# Refining a minibinder against a cyanobacterial DUF2267 protein

Target, a DUF2267 domain-containing protein from Cyanophyceae, or possibly one domain of it: MADPQELSAQFLTREESIKVDAALLTSQDKFVTRLALYALKSLKQIAQETGAPIENITPQQLSAWIEKDETFKQEIENDATFEDFFTRLVISSLNPLKQVSQAANLPIEDLTVEQVIAWFEKQAKLK

Starting binder, 79 residues long: HYDPEFLRLMREVEELEAEEDGLPGKYTEEDGDIIEMLLDAAYGADGLYENANYAKKKEMYKPAAKFVRIYNRLVRRAQ

Predicted starting complex, target first:
Amino acid sequence: MADPQELSAQFLTREESIKVDAALLTSQDKFVTRLALYALKSLKQIAQETGAPIENITPQQLSAWIEKDETFKQEIENDATFEDFFTRLVISSLNPLKQVSQAANLPIEDLTVEQVIAWFEKQAKLK
Amino acid sequence: HYDPEFLRLMREVEELEAEEDGLPGKYTEEDGDIIEMLLDAAYGADGLYENANYAKKKEMYKPAAKFVRIYNRLVRRAQ
Repeated sequence: MADPQELSAQFLTREESIKVDAALLTSQDKFVTRLALYALKSLKQIAQETGAPIENITPQQLSAWIEKDETFKQEIENDATFEDFFTRLVISSLNPLKQVSQAANLPIEDLTVEQVIAWFEKQAKLK
Repeated sequence: HYDPEFLRLMREVEELEAEEDGLPGKYTEEDGDIIEMLLDAAYGADGLYENANYAKKKEMYKPAAKFVRIYNRLVRRAQ
């Protein structure tokens, strides 16, 4: 898991944020891309901690992991509906990650930040 | 076709956040579009589909708006 202070200062690492900002995406598409990258990072960490493949991670496991995330801890502790919303939002990011996985012919666990960003850039051009 | 109920909810959230934080918060039209997109993603059938439950989206508007405010603070501060 990344340094708690680093996570509380940024949604993604600085390097990840720079890569997203350089992408040929609208502001809204950058929002969705960051969310997908956060979900990828979170799912990889849960899989590592539990020994389970990403496909077997439950919403309950994700919710428990999110409760430990220092970036949103205050909002989660103060607002149970925020936790429900955020958990479901992260789960919804599995759909684009599965599509990136299919396009790259790699399991989700092996996706890179660059591959996720490139996929979103391609979708933006197809609009 | 802007939904007037969501406009009303956005203004209600702005007023509540101003009272709680002591600072006025303002949501742009782009923020509103993102909020609705996130609600569709979270409460639509199996994610990003347009079958979102309208009543649930209204119920969860405040947490979605709160997430967008936090996101904007984190991203804009990151340069």

The site on the target is largely helical and rich in phenylalanine. F11, F31, F72, F82, F85 and F86 form a hydrophobic surface with L89, accompanied by the charged residues R34, E75, D79, D84 and R88. The binder covers this surface with its second and third helices.

All structures and effects described here are computer predictions, not measurements. Each mutant carries one mutation and is compared with the template, the best design up to that point.

## L to W at position 38

The predicted effect is strongly negative. In the template, L38 of helix 2 nestles against the target's F31, F85 and L89, whereas the mutant cannot be placed on the target with confidence. Tryptophan is also hydrophobic, but its rigid double ring is probably too large for this space.

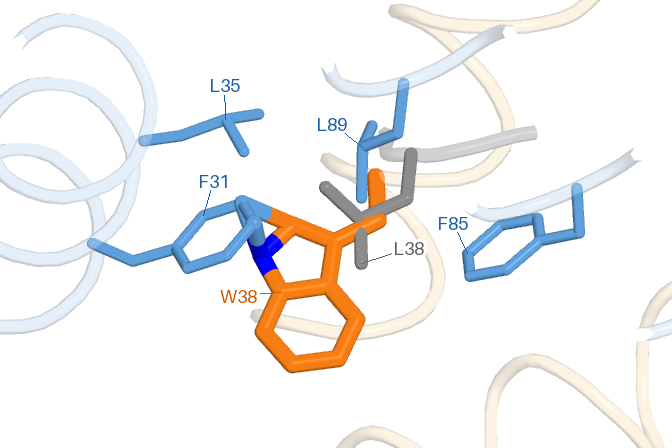
L to W at position 38 near target F31, L35, F85 and L89, with the old side chain in gray, the new one in orange and target residues in blue. Throughout, dashed lines are the polar contacts of just the one model drawn; the text counts only contacts that most of the models share.

## A to P at position 41

This mutant is less likely to bind, by the model. A41 only grazes the target's L89 and S92, and proline makes no lasting contact. The binder shifts, gaining some contacts elsewhere, but its A42 loses hold of the target's F85 and R88, including a backbone hydrogen bond. Proline lacks the amide hydrogen a helix relies on, so it may distort this part of helix 2.

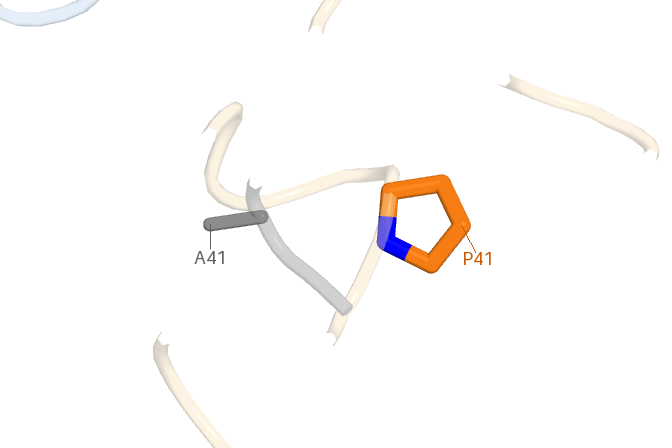
A to P at position 41, with the old binder superimposed on the new pose.

## M to N at position 60

The modelled interaction gets weaker. M60 in helix 3 lies against the target's T81 and F85, while the shorter, polar asparagine keeps neither contact. The binder also moves, and its Y43 loses a hydrogen bond to the target's D84. Asparagine seems a poor substitute for a flexible, oily side chain at this edge.

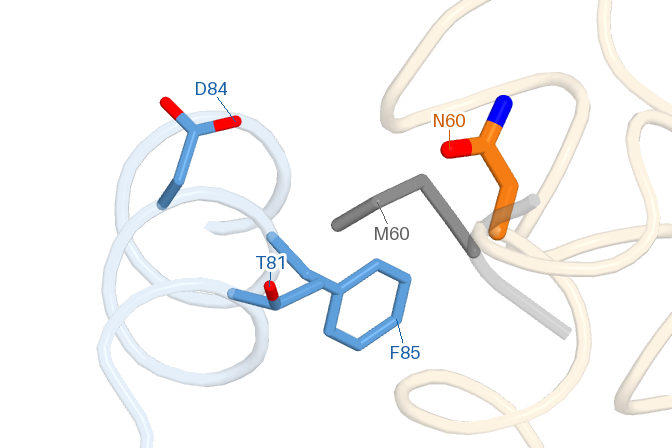
M to N at position 60, with target T81, D84 and F85.

## A to L at position 42

The prediction is essentially unchanged, so the template keeps alanine. Leucine retains the contacts with the target's F85 and R88 and reaches L89 as well. However, the backbone hydrogen bond to R88 disappears, as does the bond from binder Y43 to target D84. The gains and losses may cancel.

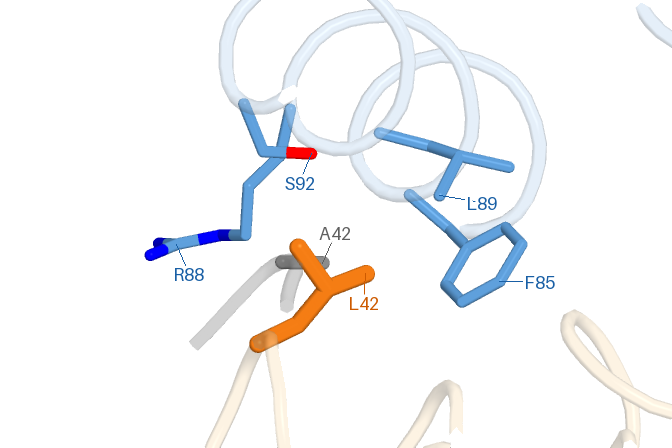
A to L at position 42, with target F85, R88, L89 and S92.

## Y to R at position 43

The mutation is computed to be unfavorable. Y43 rests its ring against the target's F85 and R88 and hydrogen-bonds to D84. Arginine holds none of these contacts, perhaps because the target's R88 repels it. That residue instead meets the binder's A45 and forms a salt bridge with its D46, which apparently does not compensate.

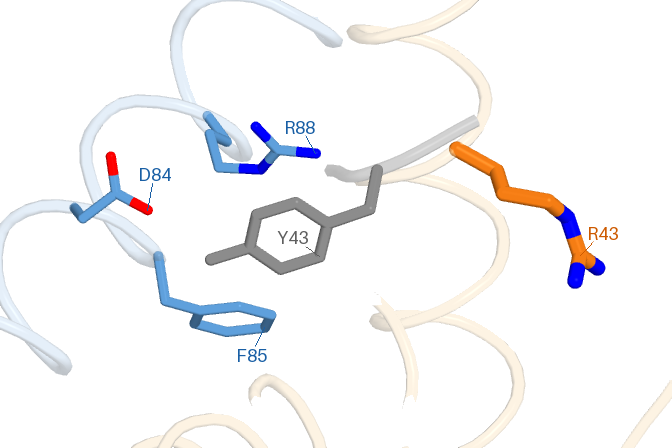
Y to R at position 43, with target D84, F85 and R88.

## F to L at position 67

The predicted effect is neutral, and phenylalanine stays. From helix 3, F67 reaches into the heart of the target's hydrophobic surface. Leucine gives up F11, F72 and L89 there but still touches F31, F82, F85 and F86. A smaller nonpolar side chain seems able to do the essential work.

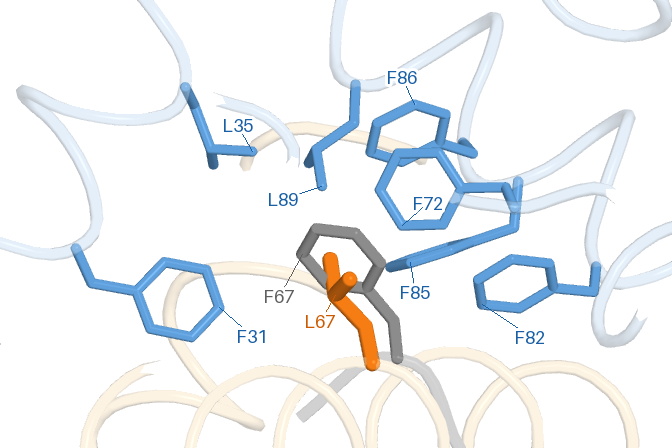
F to L at position 67, among target F31, L35, F72, F82, F85, F86 and L89.

## I to R at position 70

Binding becomes less likely, by the model. I70 in helix 3 leans on the target's F72 and E75. Arginine trades F72 for F82 and stays beside E75 without forming a salt bridge to it. A long, charged side chain may be costly so near the aromatic rings when its charge goes unpaired.

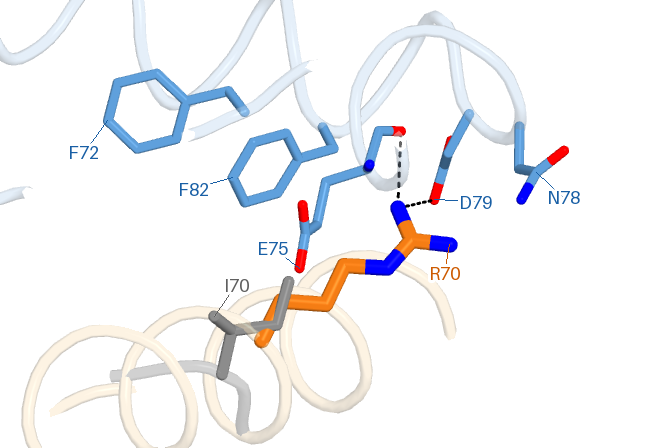
I to R at position 70, with target F72, E75, N78, D79 and F82.

## D to N at position 46

The predicted effect is negative. Position 46 lies in the binder's loop after helix 2, and neither residue keeps up any contact with the target, so the contacts offer no explanation. The mutation removes a negative charge with little change of shape, which suggests that the charge matters.

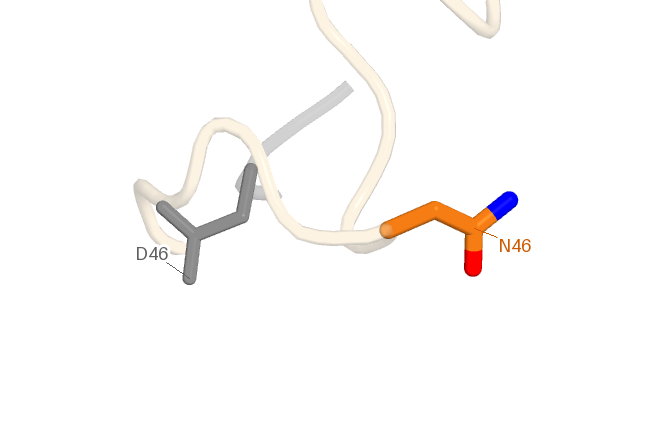
D to N at position 46, with the old binder superimposed on the new pose.

## F to D at position 67

The modelled interaction gets much weaker, and no reliable binding arrangement emerges. Aspartate would put a negative charge among the target phenylalanines that surround F67, where it would shed water and find no partner. Read alongside the leucine mutant, this suggests that nonpolar character matters more here than an aromatic ring.

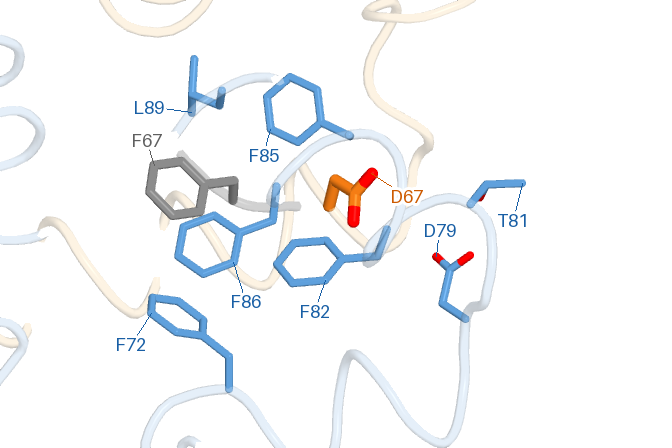
F to D at position 67, overlaid on the template's pose, with target F72, D79, T81, F82, F85, F86 and L89.

## I to N at position 70

This mutant is about as likely to bind as the template, by the model, and is not kept. Asparagine lets go of the target's F72 and E75, and the binder shifts. The isoleucine contacts thus look dispensable, and arginine's penalty probably came from its size or charge.

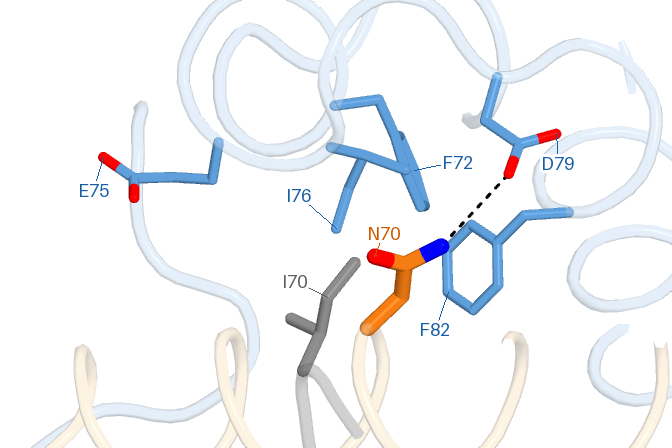
I to N at position 70, with target F72, E75, I76, D79 and F82.

## D to F at position 46

The mutation is computed to be highly unfavorable. Where aspartate had no regular partner, phenylalanine touches the target's V32, L35, L89, S92, S93 and P96, with a backbone hydrogen bond to N95. Meanwhile, binder A42 no longer rests against target R88. More contact is no guarantee of a better prediction. Both substitutions at position 46 remove the aspartate, whose charge or influence on loop shape may be useful.

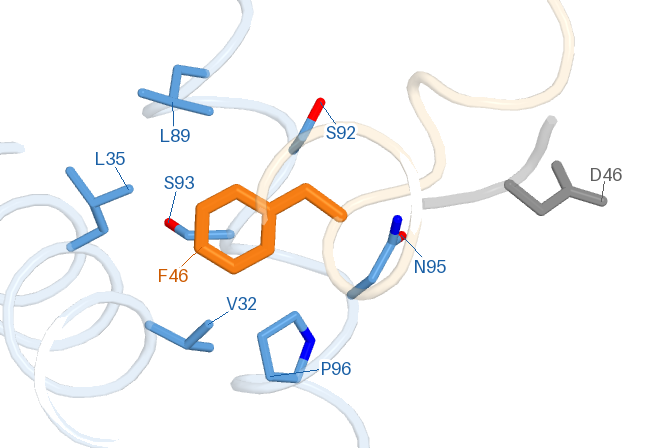
D to F at position 46, with the old binder superimposed on the new pose and target V32, L35, L89, S92, S93, N95 and P96.

## D to S at position 33

The predicted effect is positive, and this mutant becomes the template. D33 in helix 2 has no consistent contact with the target, and serine merely brushes its Q28. The binder even loses the bond from Y43 to target D84 and the contacts of M60 with target T81 and F85. The contacts do not account for the gain, though removing an unpaired charge at the rim might help.

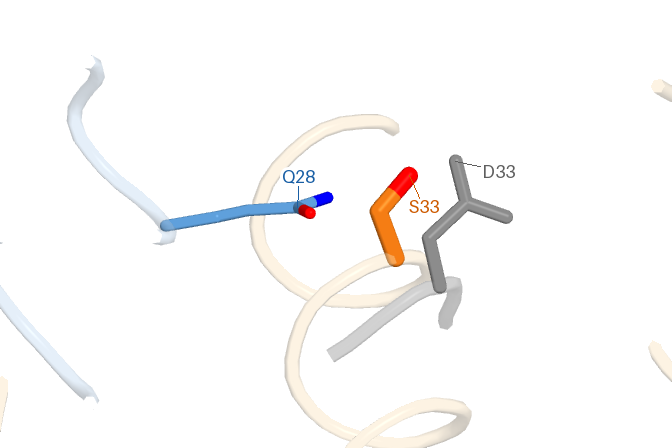
D to S at position 33, beside target Q28.

## P to A at position 63

The modelled interaction gets stronger, so alanine joins S33 in the template. Both proline and alanine sit against the target's T81, F82 and F85. Further along helix 3, K66 gains a hydrogen bond to the backbone of target E75, and R73 gains a salt bridge with the same residue. Alanine favors helices and may let this one settle more comfortably. Those new bonds also appear in mutants predicted to be weaker, so they are unlikely to be the whole explanation.

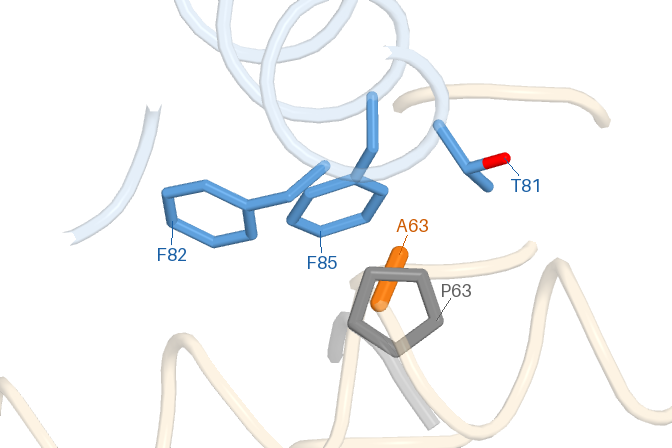
P to A at position 63, with target T81, F82 and F85.

## K to F at position 66

The model finds this mutant less likely to bind. K66 lays its hydrocarbon stem along the target's E75 and F82, while forming a salt bridge with D79 and a hydrogen bond to the E75 backbone. Phenylalanine keeps the packing but neither polar bond, and binder A63 loses touch with target T81. This acidic edge appears to reward the positive charge.

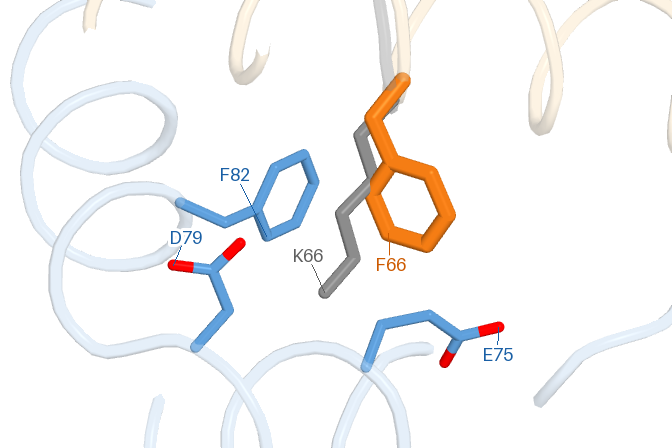
K to F at position 66, with target E75, D79 and F82.

## E to K at position 50

The computed effect is negligible, and the template stands. This binder loop position does not engage the target with either side chain, which probably explains why even a charge reversal is tolerated.

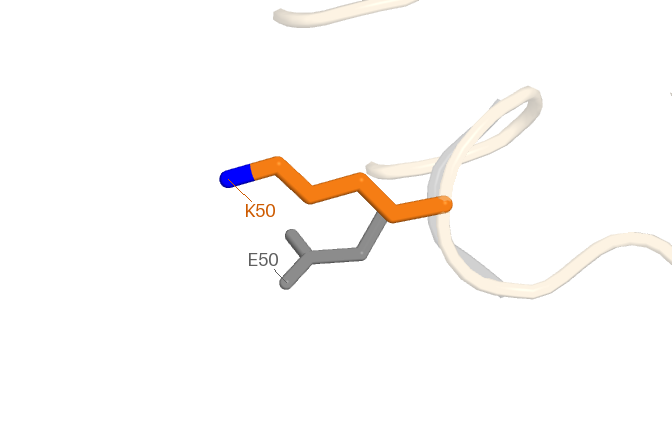
E to K at position 50 of the binder.

## K to R at position 58

The modelled interaction holds steady, and lysine is retained. Neither residue at this helix 3 position settles against the target, and both carry the same charge.

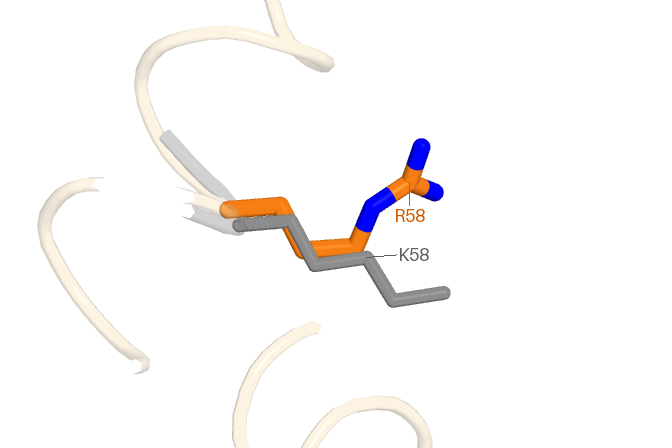
K to R at position 58 of the binder.

## E to R at position 30

There is no appreciable predicted change, so glutamate remains. E30 in helix 2 hydrogen-bonds to the target's S27, which arginine only skims. A bond at the rim competes with water and may contribute little.

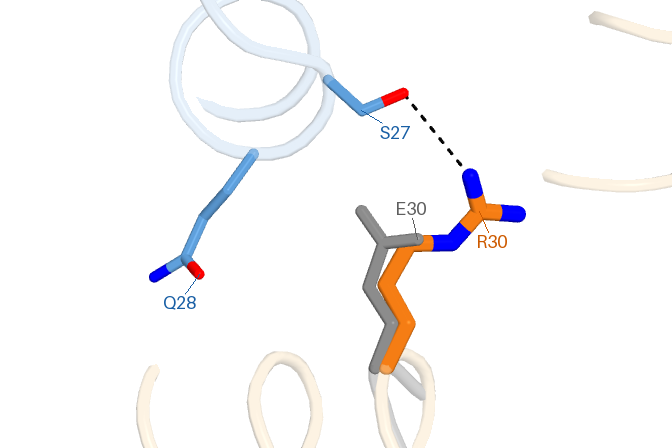
E to R at position 30, with target S27 and Q28.

## Y to F at position 71

The mutation is computed to be neutral and is not carried forward. Removing the hydroxyl costs a hydrogen bond to the target's R34, but the ring still meets F11, F31 and R34 and now touches L35 too. The ring seems to matter more than the hydroxyl, unless the added packing offsets the lost bond.

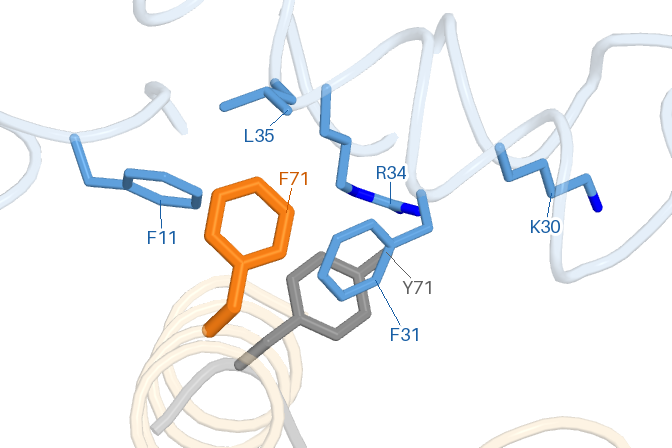
Y to F at position 71, with target F11, K30, F31, R34 and L35.

## A to M at position 64

The predicted effect is negative. Methionine contacts the target's F85, just as alanine does, and finds no new partner. Elsewhere, binder D46 pairs with target R88 and binder F67 reaches target L35. These gains do not explain the result, but the longer side chain may crowd the space between helix 3 and F85.

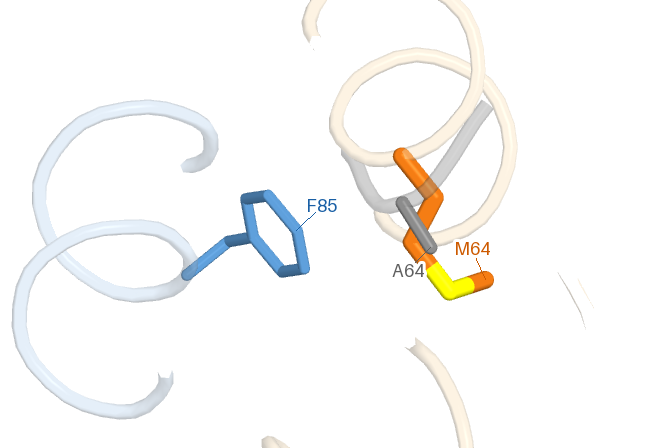
A to M at position 64, beside target F85.

## The resulting design

The best design combines D to S at position 33 with P to A at position 63. By the model, it is far more likely to bind than the starting binder, and its interface is predicted with confidence.

Final sequence: HYDPEFLRLMREVEELEAEEDGLPGKYTEEDGSIIEMLLDAAYGADGLYENANYAKKKEMYKAAAKFVRIYNRLVRRAQ

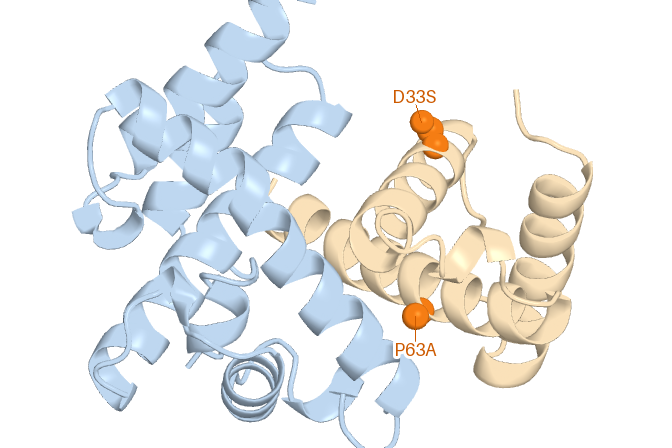
The final complex, with the target in pale blue, the binder in pale orange and the side chains that differ from the start as orange spheres.

## What this target wants from a binder

The predictions favor a well-fitted nonpolar core over the target's phenylalanines. Binder L38 and F67 are central, supported by I34, M37, A63, A64 and Y71. Leucine suits position 38, phenylalanine or leucine suits 67, and either tyrosine or phenylalanine serves at 71. Alanine is preferred to proline at 63 and to methionine at 64.

Around that core, the predictions favor lysine at binder position 66, facing the target's E75 and D79, and tyrosine at 43, against its F85 and R88. Serine is preferred to aspartate at 33. Binder D46 and M60 are worth keeping, although neither holds a steady target contact in the final model. Positions 30, 42, 50 and 58 tolerate the substitutions tried.

The predictions most strongly disfavor tryptophan at 38, aspartate at 67 and phenylalanine at 46. They also argue against proline at 41, arginine at 43 or 70, asparagine at 46 or 60, and replacing the charge at 66 with a ring.